# Substitutions in a nanobody against a Pectinatus C40 family peptidase

The target is a C40 family peptidase from Pectinatus.

Target sequence: MQYDDLIGIPFKDGGRDKTGLDCWGLAKEIYYRKGIDLPEFNISAMATNRITDALTKNKPLWKKLNKPEEYALVVIKLVCGGWADHVGVCIDNNKFIHAYRRTGVVIDRLPKWQSHIAGFYVPGWLR

Starting nanobody, numbered sequentially rather than by an antibody scheme: QVQLVESGGGLVQTGDSLRLSCAASGRTDSIKTMGWFRQAPGKERELVAAIKWSNGRPYYADFAKGRFTISRDNAKNMLYLRMSSLKPEDTAVYYCAALVDGILFTRAENYDYWGQGTQVTVSS

Predicted starting complex, target first:
């Protein structure tokens, strides 16, 4: 499997290597493998709007999609009714990989998270 | 302003190894990524390898994996490409390049500074 080496890496706030990743650290890793050096963000549980702002207001500009596709970011509200404070990377139309506080890096199912999904985003300059 | 000067090219035989060097000078503190590109006659420049300047993390094109090694010496502002198991299809002009402000580091048009190039010729 494409991401077998990443599965099971523990969650670490600010983590950027195989000893620990946070949600943005995992996205940075996957995108670097595609030749894309995503900007650094200090993502924390209290910085919920930074993901959406980074994707829509700062360069590089991201394009919002109506549906999931491979490599798209899935932006998630961990608390129902809360802010968009989590991100994963879609594997296909039904699955995504994320570094989640409760599990570390796992593959998870998009339908399970449907009510928490705030949107799907791809780099606007790659299309 | 960044200035890049390549060296180490030459004529070698199939199976040989060769080490390319690139000396960076000027405002090197602004460099985000350094890369080696190559251009064979009649072809477009293509990425060989790149290295993130802050942490030394490499990236390799598929044809380079297992044969080429990119490395850096921050103290000397030097970039290296060690090429082993060379083949005639590796014949090209090899360029050192620096990316200051961009995230898509595999495309030549995104690189801000370029060296003059060094010829590598691999005979059969």
């Amino acid at each position: 499997m494409q991401y077998d080496d990443l599965i099971g890496i523990p969650f670490k706030d600010g983590g950027r290597d195989k000893t620990g990743l946070d949600c943005w650290g995992l996205a940075k890793e996957i995108y670097y493998r595609k030749g894309i050096d995503l900007p650094e963000f200090n993502i924390s549980a209290m910085a919920t709007n930074r993901i959406t702002d980074a994707l829509t207001k700062n360069k590089p500009l991201w394009k919002k999609l109506n549906k999931p596709e491979e490599y798209a970011l899935v932006v998630i509200k961990l608390v129902c009714g809360g802010w968009a404070d989590h991100v994963g990377v879609c594997i296909d139309n039904n699955k995504f990989i994320h570094a989640y506080r409760r599990t570390g890096v796992v593959i998870d199912r998009l339908p399970k998270w449907q009510s928490h999904i705030a949107g799907f985003y791809v780099p606007g300059w790659l299309r | 302003q960044v200035q890049l000067v390549e060296s180490g090219g030459g004529l070698v035989q199939t199976g040989d190894s060769l080490r390319l060097s690139c000396a960076a000078s000027g405002r090197t503190d602004s460099i985000k990524t350094m890369g080696w590109f190559r251009q064979a006659p009649g072809k477009e420049r293509e990425l060989v390898a790149a290295i993130k300047w802050s942490n030394g993390r490499p990236y390799y094109a598929d044809f380079a994996k297992g044969r080429f090694t990119i490395s850096r010496d921050n103290a000397k502002n030097m970039l290296y490409l060690r090429m082993s198991s060379l083949k005639p299809e590796d014949t090209a002009v090899y360029y050192c390049a620096a990316l200051v402000d961009g995230i898509l580091f595999t495309r030549a048009e995104n690189y801000d500074y370029w060296g003059q190039g060094t010829q590598v010729t691999v005979s059969s």

Nothing here is measured: the structures and the effects on binding are all computational predictions.

## 1. Y59→Q

The Y59→Q change, in the binder's CDR2, is predicted to hurt binding. Tyrosine rests against target G35, and glutamine trades that contact for a hydrogen bond to the backbone of target Y32. A flexible amide seems a poor replacement for a broad ring here. The starting design remains the reference, meaning the best design so far and the one each new variant is built on.

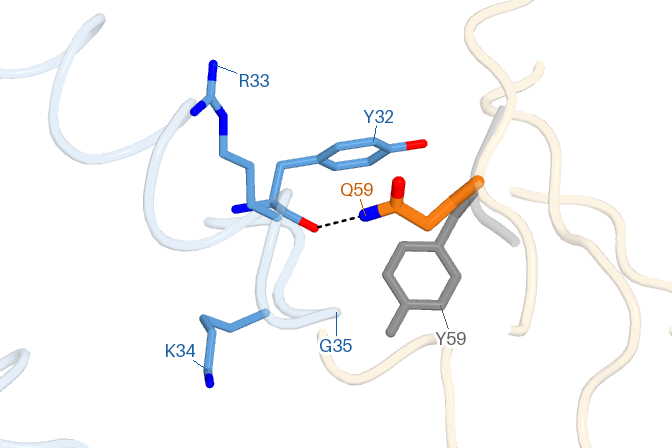
Y59→Q beside target Y32, R33, K34 and G35, with the old side chain in gray, the new one in orange and target residues in blue. Here and below, any dashes link polar atoms that lie close in one sampled model; the text follows the consensus of the predictions, so the two can differ.

## 2. F105→H

For the F105→H variant, in CDR3, the predicted affinity declines sharply. Phenylalanine lies against target Y32, G35, I36 and D37, and its backbone hydrogen-bonds to that of G35. The histidine variant cannot be placed reliably, so its contacts are unknown. A smaller, more polar ring may simply cover this patch less well.

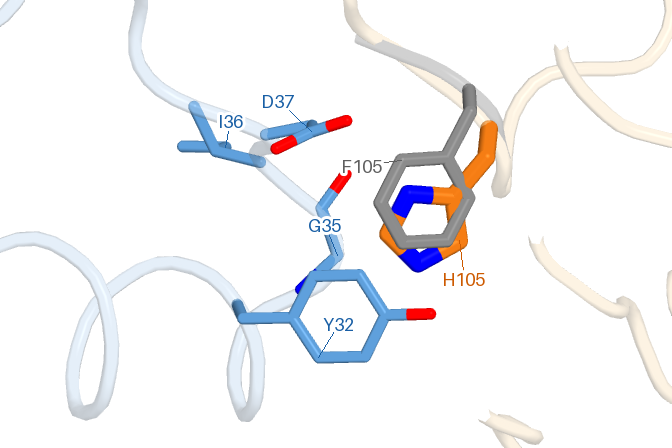
F105→H with target Y32, G35, I36 and D37.

## 3. Y59→G

When introduced into this binder, Y59→G is expected to impair binding severely. Glycine removes the ring that meets target G35 and gives the CDR2 backbone more freedom. Either could be costly, but the modelled complex is too uncertain to separate the two.

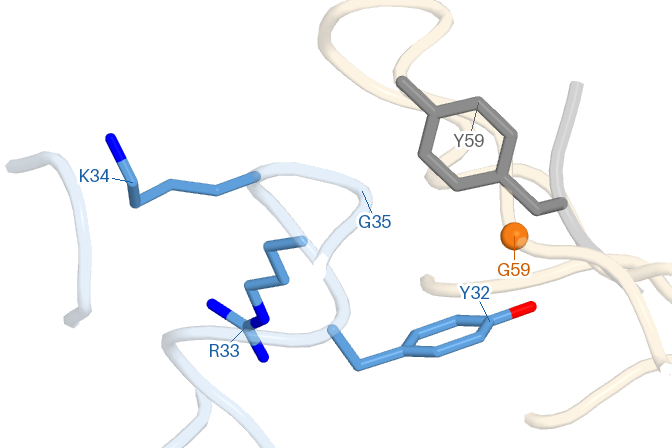
Y59→G next to target residues Y32 through G35.

## 4. L104→R

The L104→R variant, in CDR3, is predicted to bind much more tightly than the reference. Leucine contacts target L126, whereas arginine lies against target W125. Elsewhere, binder Y59 and T106 lose their packing against target G35.

Arginine offers a long aliphatic stem and a flat, charged tip, a combination that generally sits well on tryptophan while tolerating water. That may explain the gain, although the contacts alone don't account for its size. R104 is carried forward, and this variant becomes the reference.

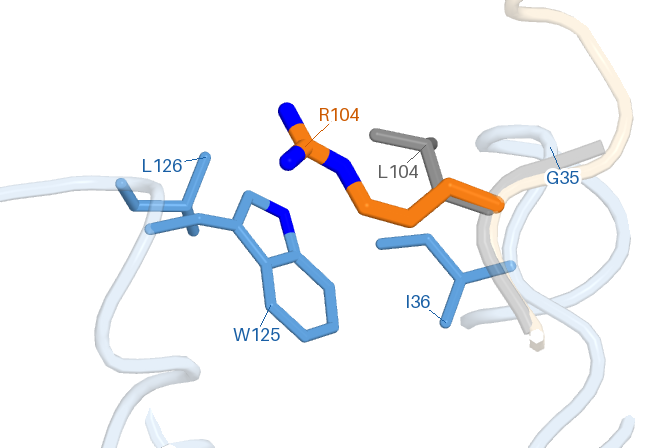
L104→R among target G35, I36, W125 and L126.

## 5. R57→Y

The R57→Y change, in CDR2, is computed to hurt binding badly. Arginine forms a salt bridge with target E29 and meets target Y32 through both packing and a backbone hydrogen bond, though it also sits near the positive charge of target R33. Tyrosine cannot supply the salt bridge, which is one likely cost. With no dependable binding geometry for this variant, any further penalty from the rigid ring is a guess.

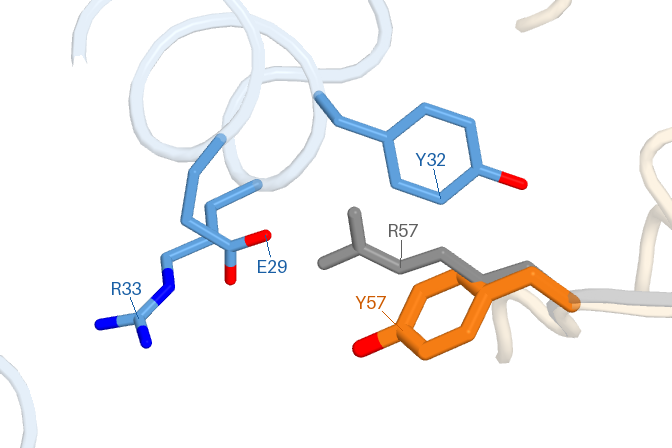
R57→Y laid onto the reference's pose, with target E29, Y32 and R33.

## 6. R57→V

For the R57→V variant, the modelled affinity declines. Valine preserves the packing and the backbone hydrogen bond with target Y32, and binder K52 gains a contact with that same tyrosine. The salt bridge to target E29 disappears, along with the close approach to target R33. This suggests that the attraction to E29 is worth more than relief from the neighboring like charge.

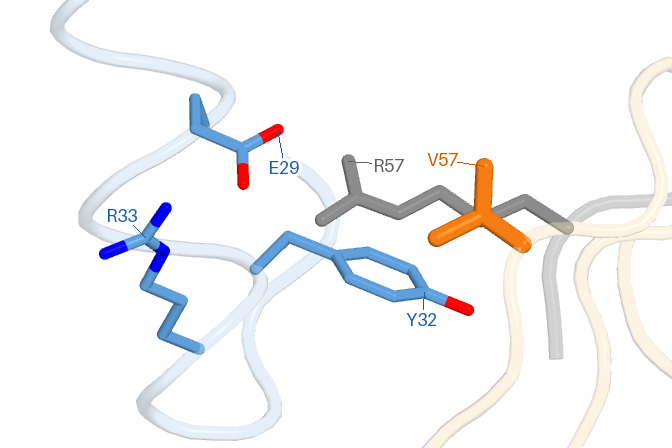
R57→V facing target E29, Y32 and R33.

## 7. F105→Q

Introducing F105→Q is predicted to impair binding greatly. Glutamine keeps the backbone hydrogen bond with target G35 and still touches target Y32 and G35, but no longer covers I36 or D37.

New contacts appear elsewhere: binder K32 forms a salt bridge with target D37, and binder Y59 meets target K34. They don't compensate, which points to the value of a broad nonpolar side chain at binder position 105.

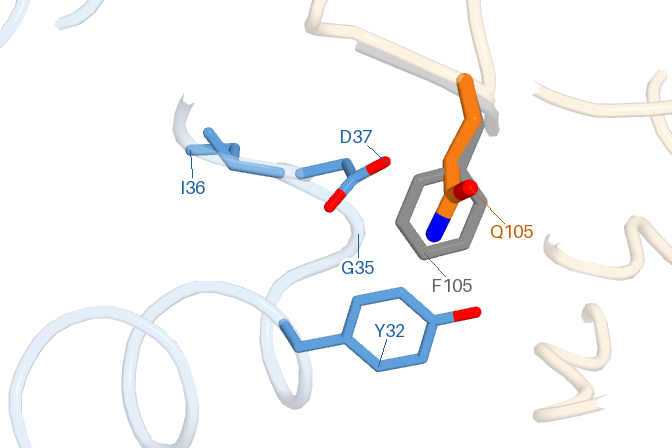
F105→Q alongside target Y32, G35, I36 and D37.

## 8. Y59→F

The Y59→F variant is expected to bind about as tightly as the reference. In the current reference, Y59 only grazes target Y32, R33 and G35, while phenylalanine settles against R33. The tyrosine hydroxyl therefore looks dispensable as long as the ring stays. With no clear gain, the reference keeps Y59.

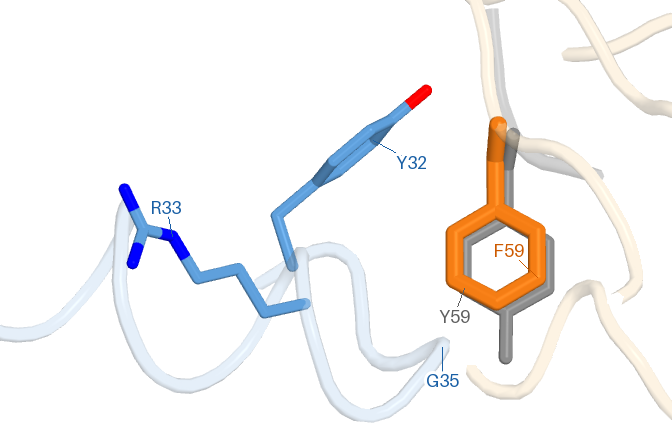
Y59→F near target Y32, R33 and G35.

## 9. Y59→R

The Y59→R change hurts predicted binding. The ring's light contacts give way to a hydrogen bond with the backbone of target R33. As with glutamine, a flexible polar side chain finds a backbone partner and still does worse, so the missing ring is the likely common cause. Extra positive charge near target R33 and K34 might also contribute.

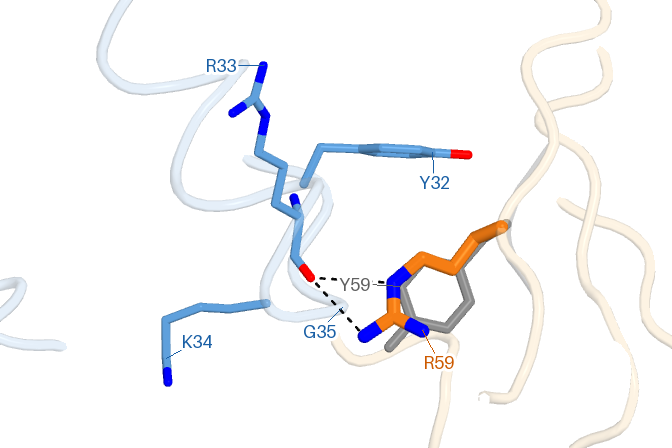
Y59→R with target Y32, R33, K34 and G35.

## 10. R57→D

For the R57→D variant, the computed affinity falls steeply. Aspartate retains the packing and backbone hydrogen bond with target Y32, but puts a negative charge beside target E29, where arginine makes a salt bridge. Binder K52 also loses its packing on target D37, and binder I103 loses target W125.

Valine only removes the attraction, while aspartate turns it into repulsion. That plausibly explains the larger penalty.

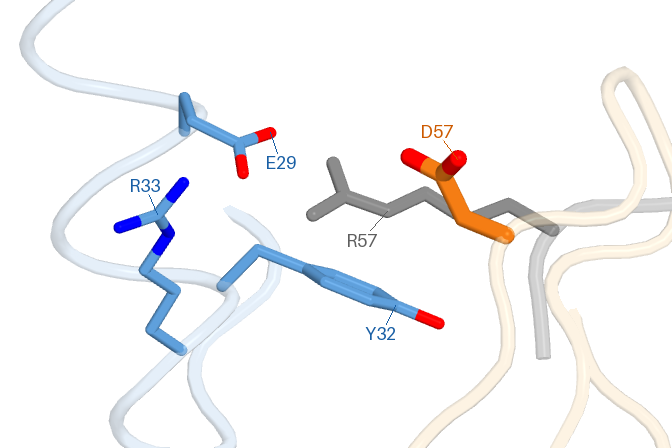
R57→D beside target E29, Y32 and R33.

## 11. R104→Y

When introduced into this binder, R104→Y has essentially no effect on predicted binding. The contacts do move, from target W125 with arginine to target I36, L126 and R127 with tyrosine. Binder T106 regains target G35, binder N110 meets target R127, and binder D112 forms a salt bridge with R127.

A positive charge is apparently not required at position 104, since another large side chain with a polar end does about as well by a different route. The added contacts bring no clear advantage, so R104 stays.

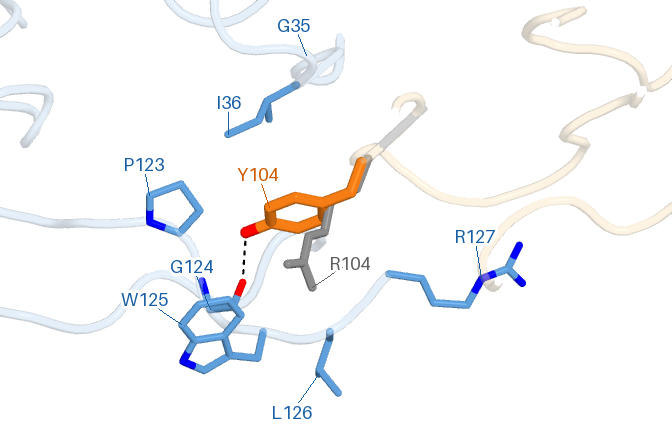
R104→Y with target G35, I36 and the stretch from P123 to R127.

## 12. F105→V

The F105→V variant is predicted to bind less tightly than the reference. Valine holds on to target G35 through packing and the backbone hydrogen bond, but falls short of target Y32, I36 and D37. Binder Y59 picks up a contact with G35.

The loss is milder than with histidine or glutamine. Staying nonpolar seems to limit the damage, even when the side chain is too small to span the patch.

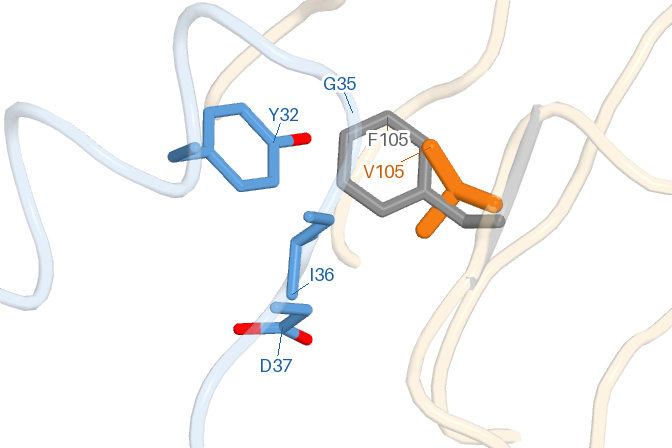
F105→V against target Y32, G35, I36 and D37.

## 13. P58→G

The P58→G change, in CDR2, is neutral for modelled binding. Proline and glycine both make only glancing contact with target Y32. They differ greatly in backbone freedom, so proline's rigidity appears to matter little here. The substitution is not carried forward.

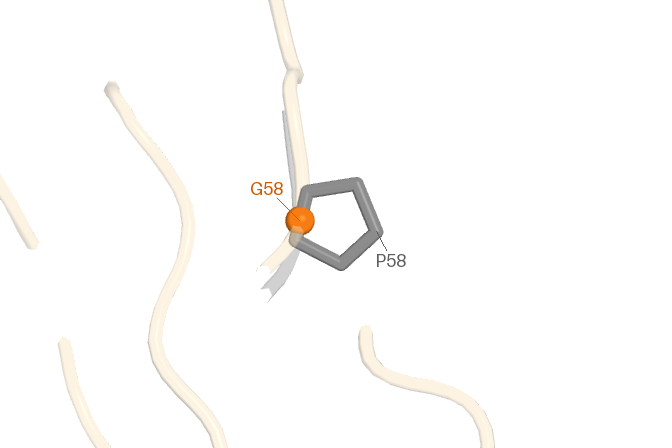
P58→G, with no target residue close enough to be drawn.

## 14. R104→M

For the R104→M variant, the expected affinity declines. Methionine contacts target I36 and L126 in place of arginine's contact with target W125.

Leucine and methionine, both nonpolar, trail arginine, while tyrosine matches it. One reading is that this site prefers a long side chain with a flat group and the ability to hydrogen-bond, and that hydrophobicity alone is not enough.

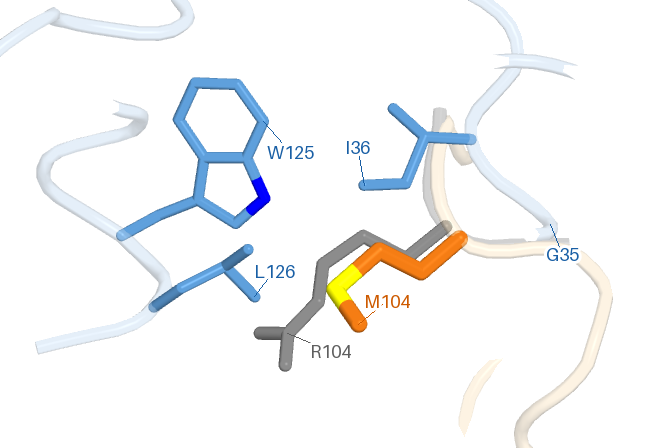
R104→M among target G35, I36, W125 and L126.

## 15. Y59→W

Introducing Y59→W leaves predicted binding about where it is. Where tyrosine only brushes the surface, tryptophan packs against target Y32 and R33 and hydrogen-bonds to the R33 backbone. The contacts don't explain why this closer fit earns nothing. Tyrosine, phenylalanine and tryptophan look interchangeable here, and the reference is unchanged.

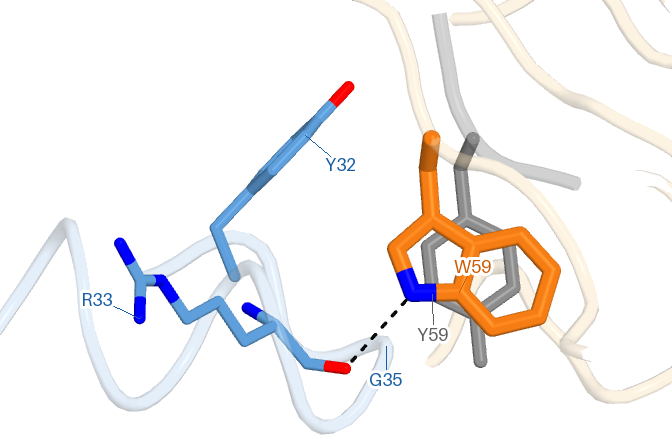
Y59→W next to target Y32, R33 and G35.

## 16. F105→R

The F105→R variant is computed to bind far less tightly than the reference. Arginine keeps the packing on target Y32 and G35 and the backbone pairing with G35. It adds a hydrogen bond to the Y32 backbone and a salt bridge with target D37, but gives up the ring's packing on target I36 and D37.

Meanwhile, binder K52 loses its own salt bridge and packing with D37, and no longer sits near target K28. The new ion pair thus seems merely to replace an existing one, at the price of the nonpolar ring.

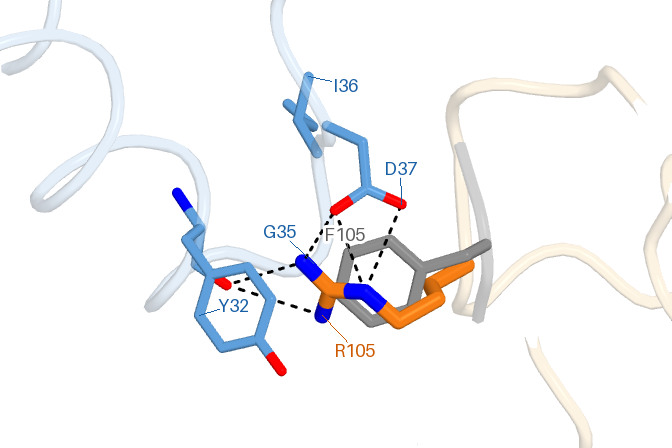
F105→R with target Y32, G35, I36 and D37.

## 17. I103→Y

The I103→Y change, in CDR3, is predicted to help binding. Isoleucine contacts target I36, D37 and W125 and pairs its backbone with that of D37. Tyrosine keeps that hydrogen bond and the W125 contact, exchanges the other packing for target P39, P60 and R127, and adds a backbone-to-backbone hydrogen bond with R127.

Its neighbors adjust too. Binder D101 gains a backbone hydrogen bond to target R127, and binder R104 shifts from target W125 to I36 and L126. Aromatic rings generally pack well against prolines, so the gain may come from that extra reach together with a better hold on the target's C-terminal end. Y103 is kept.

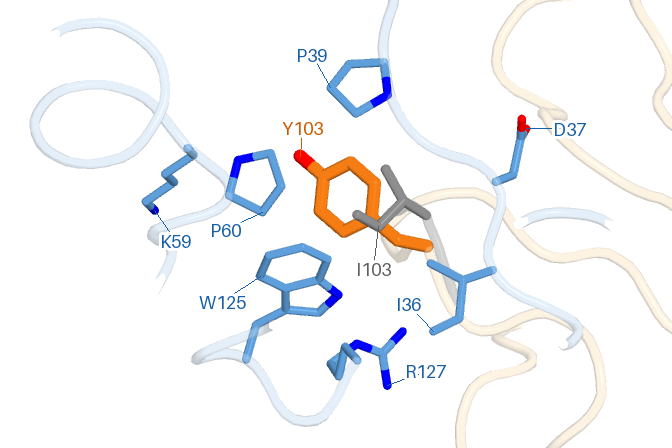
I103→Y with target I36, D37, P39, K59, P60, W125 and R127.

## The resulting design

The best design overall combines L104→R and I103→Y, and its predicted binding is far better than that of the starting nanobody.

Final sequence: QVQLVESGGGLVQTGDSLRLSCAASGRTDSIKTMGWFRQAPGKERELVAAIKWSNGRPYYADFAKGRFTISRDNAKNMLYLRMSSLKPEDTAVYYCAALVDGYRFTRAENYDYWGQGTQVTVSS

Its interface is modelled with confidence. In the final complex, binder R104 hydrogen-bonds to the backbones of target W125, L126 and R127, and binder R107 to the backbone of L126. Target R127 is also engaged by binder D101, Y103 and N110, and by a salt bridge from binder D112.

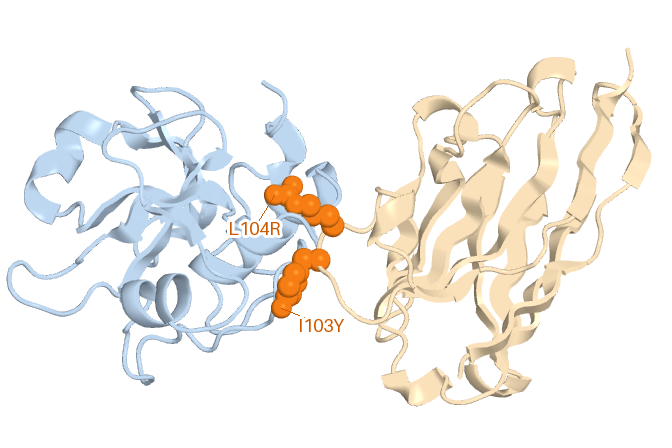
The whole final complex, with the target in pale blue, the binder in pale orange and the side chains from I103→Y and L104→R as orange spheres.

## What this target wants from a binder

The predictions favor three large side chains in a row in CDR3. At binder position 103, tyrosine does better than isoleucine and reaches target P39 and P60. At 104, arginine or tyrosine suits the target's W125–R127 end better than leucine or methionine. At 105, phenylalanine covers target Y32 and G35–D37 and beats every replacement tried: valine is plainly worse, and histidine, glutamine and arginine are far worse.

In CDR2, they favor arginine at 57, paired with target E29. Valine is costly there, and tyrosine and aspartate more so. Position 59 does best with an aromatic ring rather than glutamine, arginine or especially glycine, while position 58 accepts glycine in place of proline. The salt bridges from binder K52 to target D37 and from binder D112 to target R127 look worth preserving, although no substitution tests either directly.

Above all, the predictions argue against removing the charge pair at binder position 57 or giving up the rings at 59 and 105, even when a polar replacement makes a new hydrogen bond or salt bridge.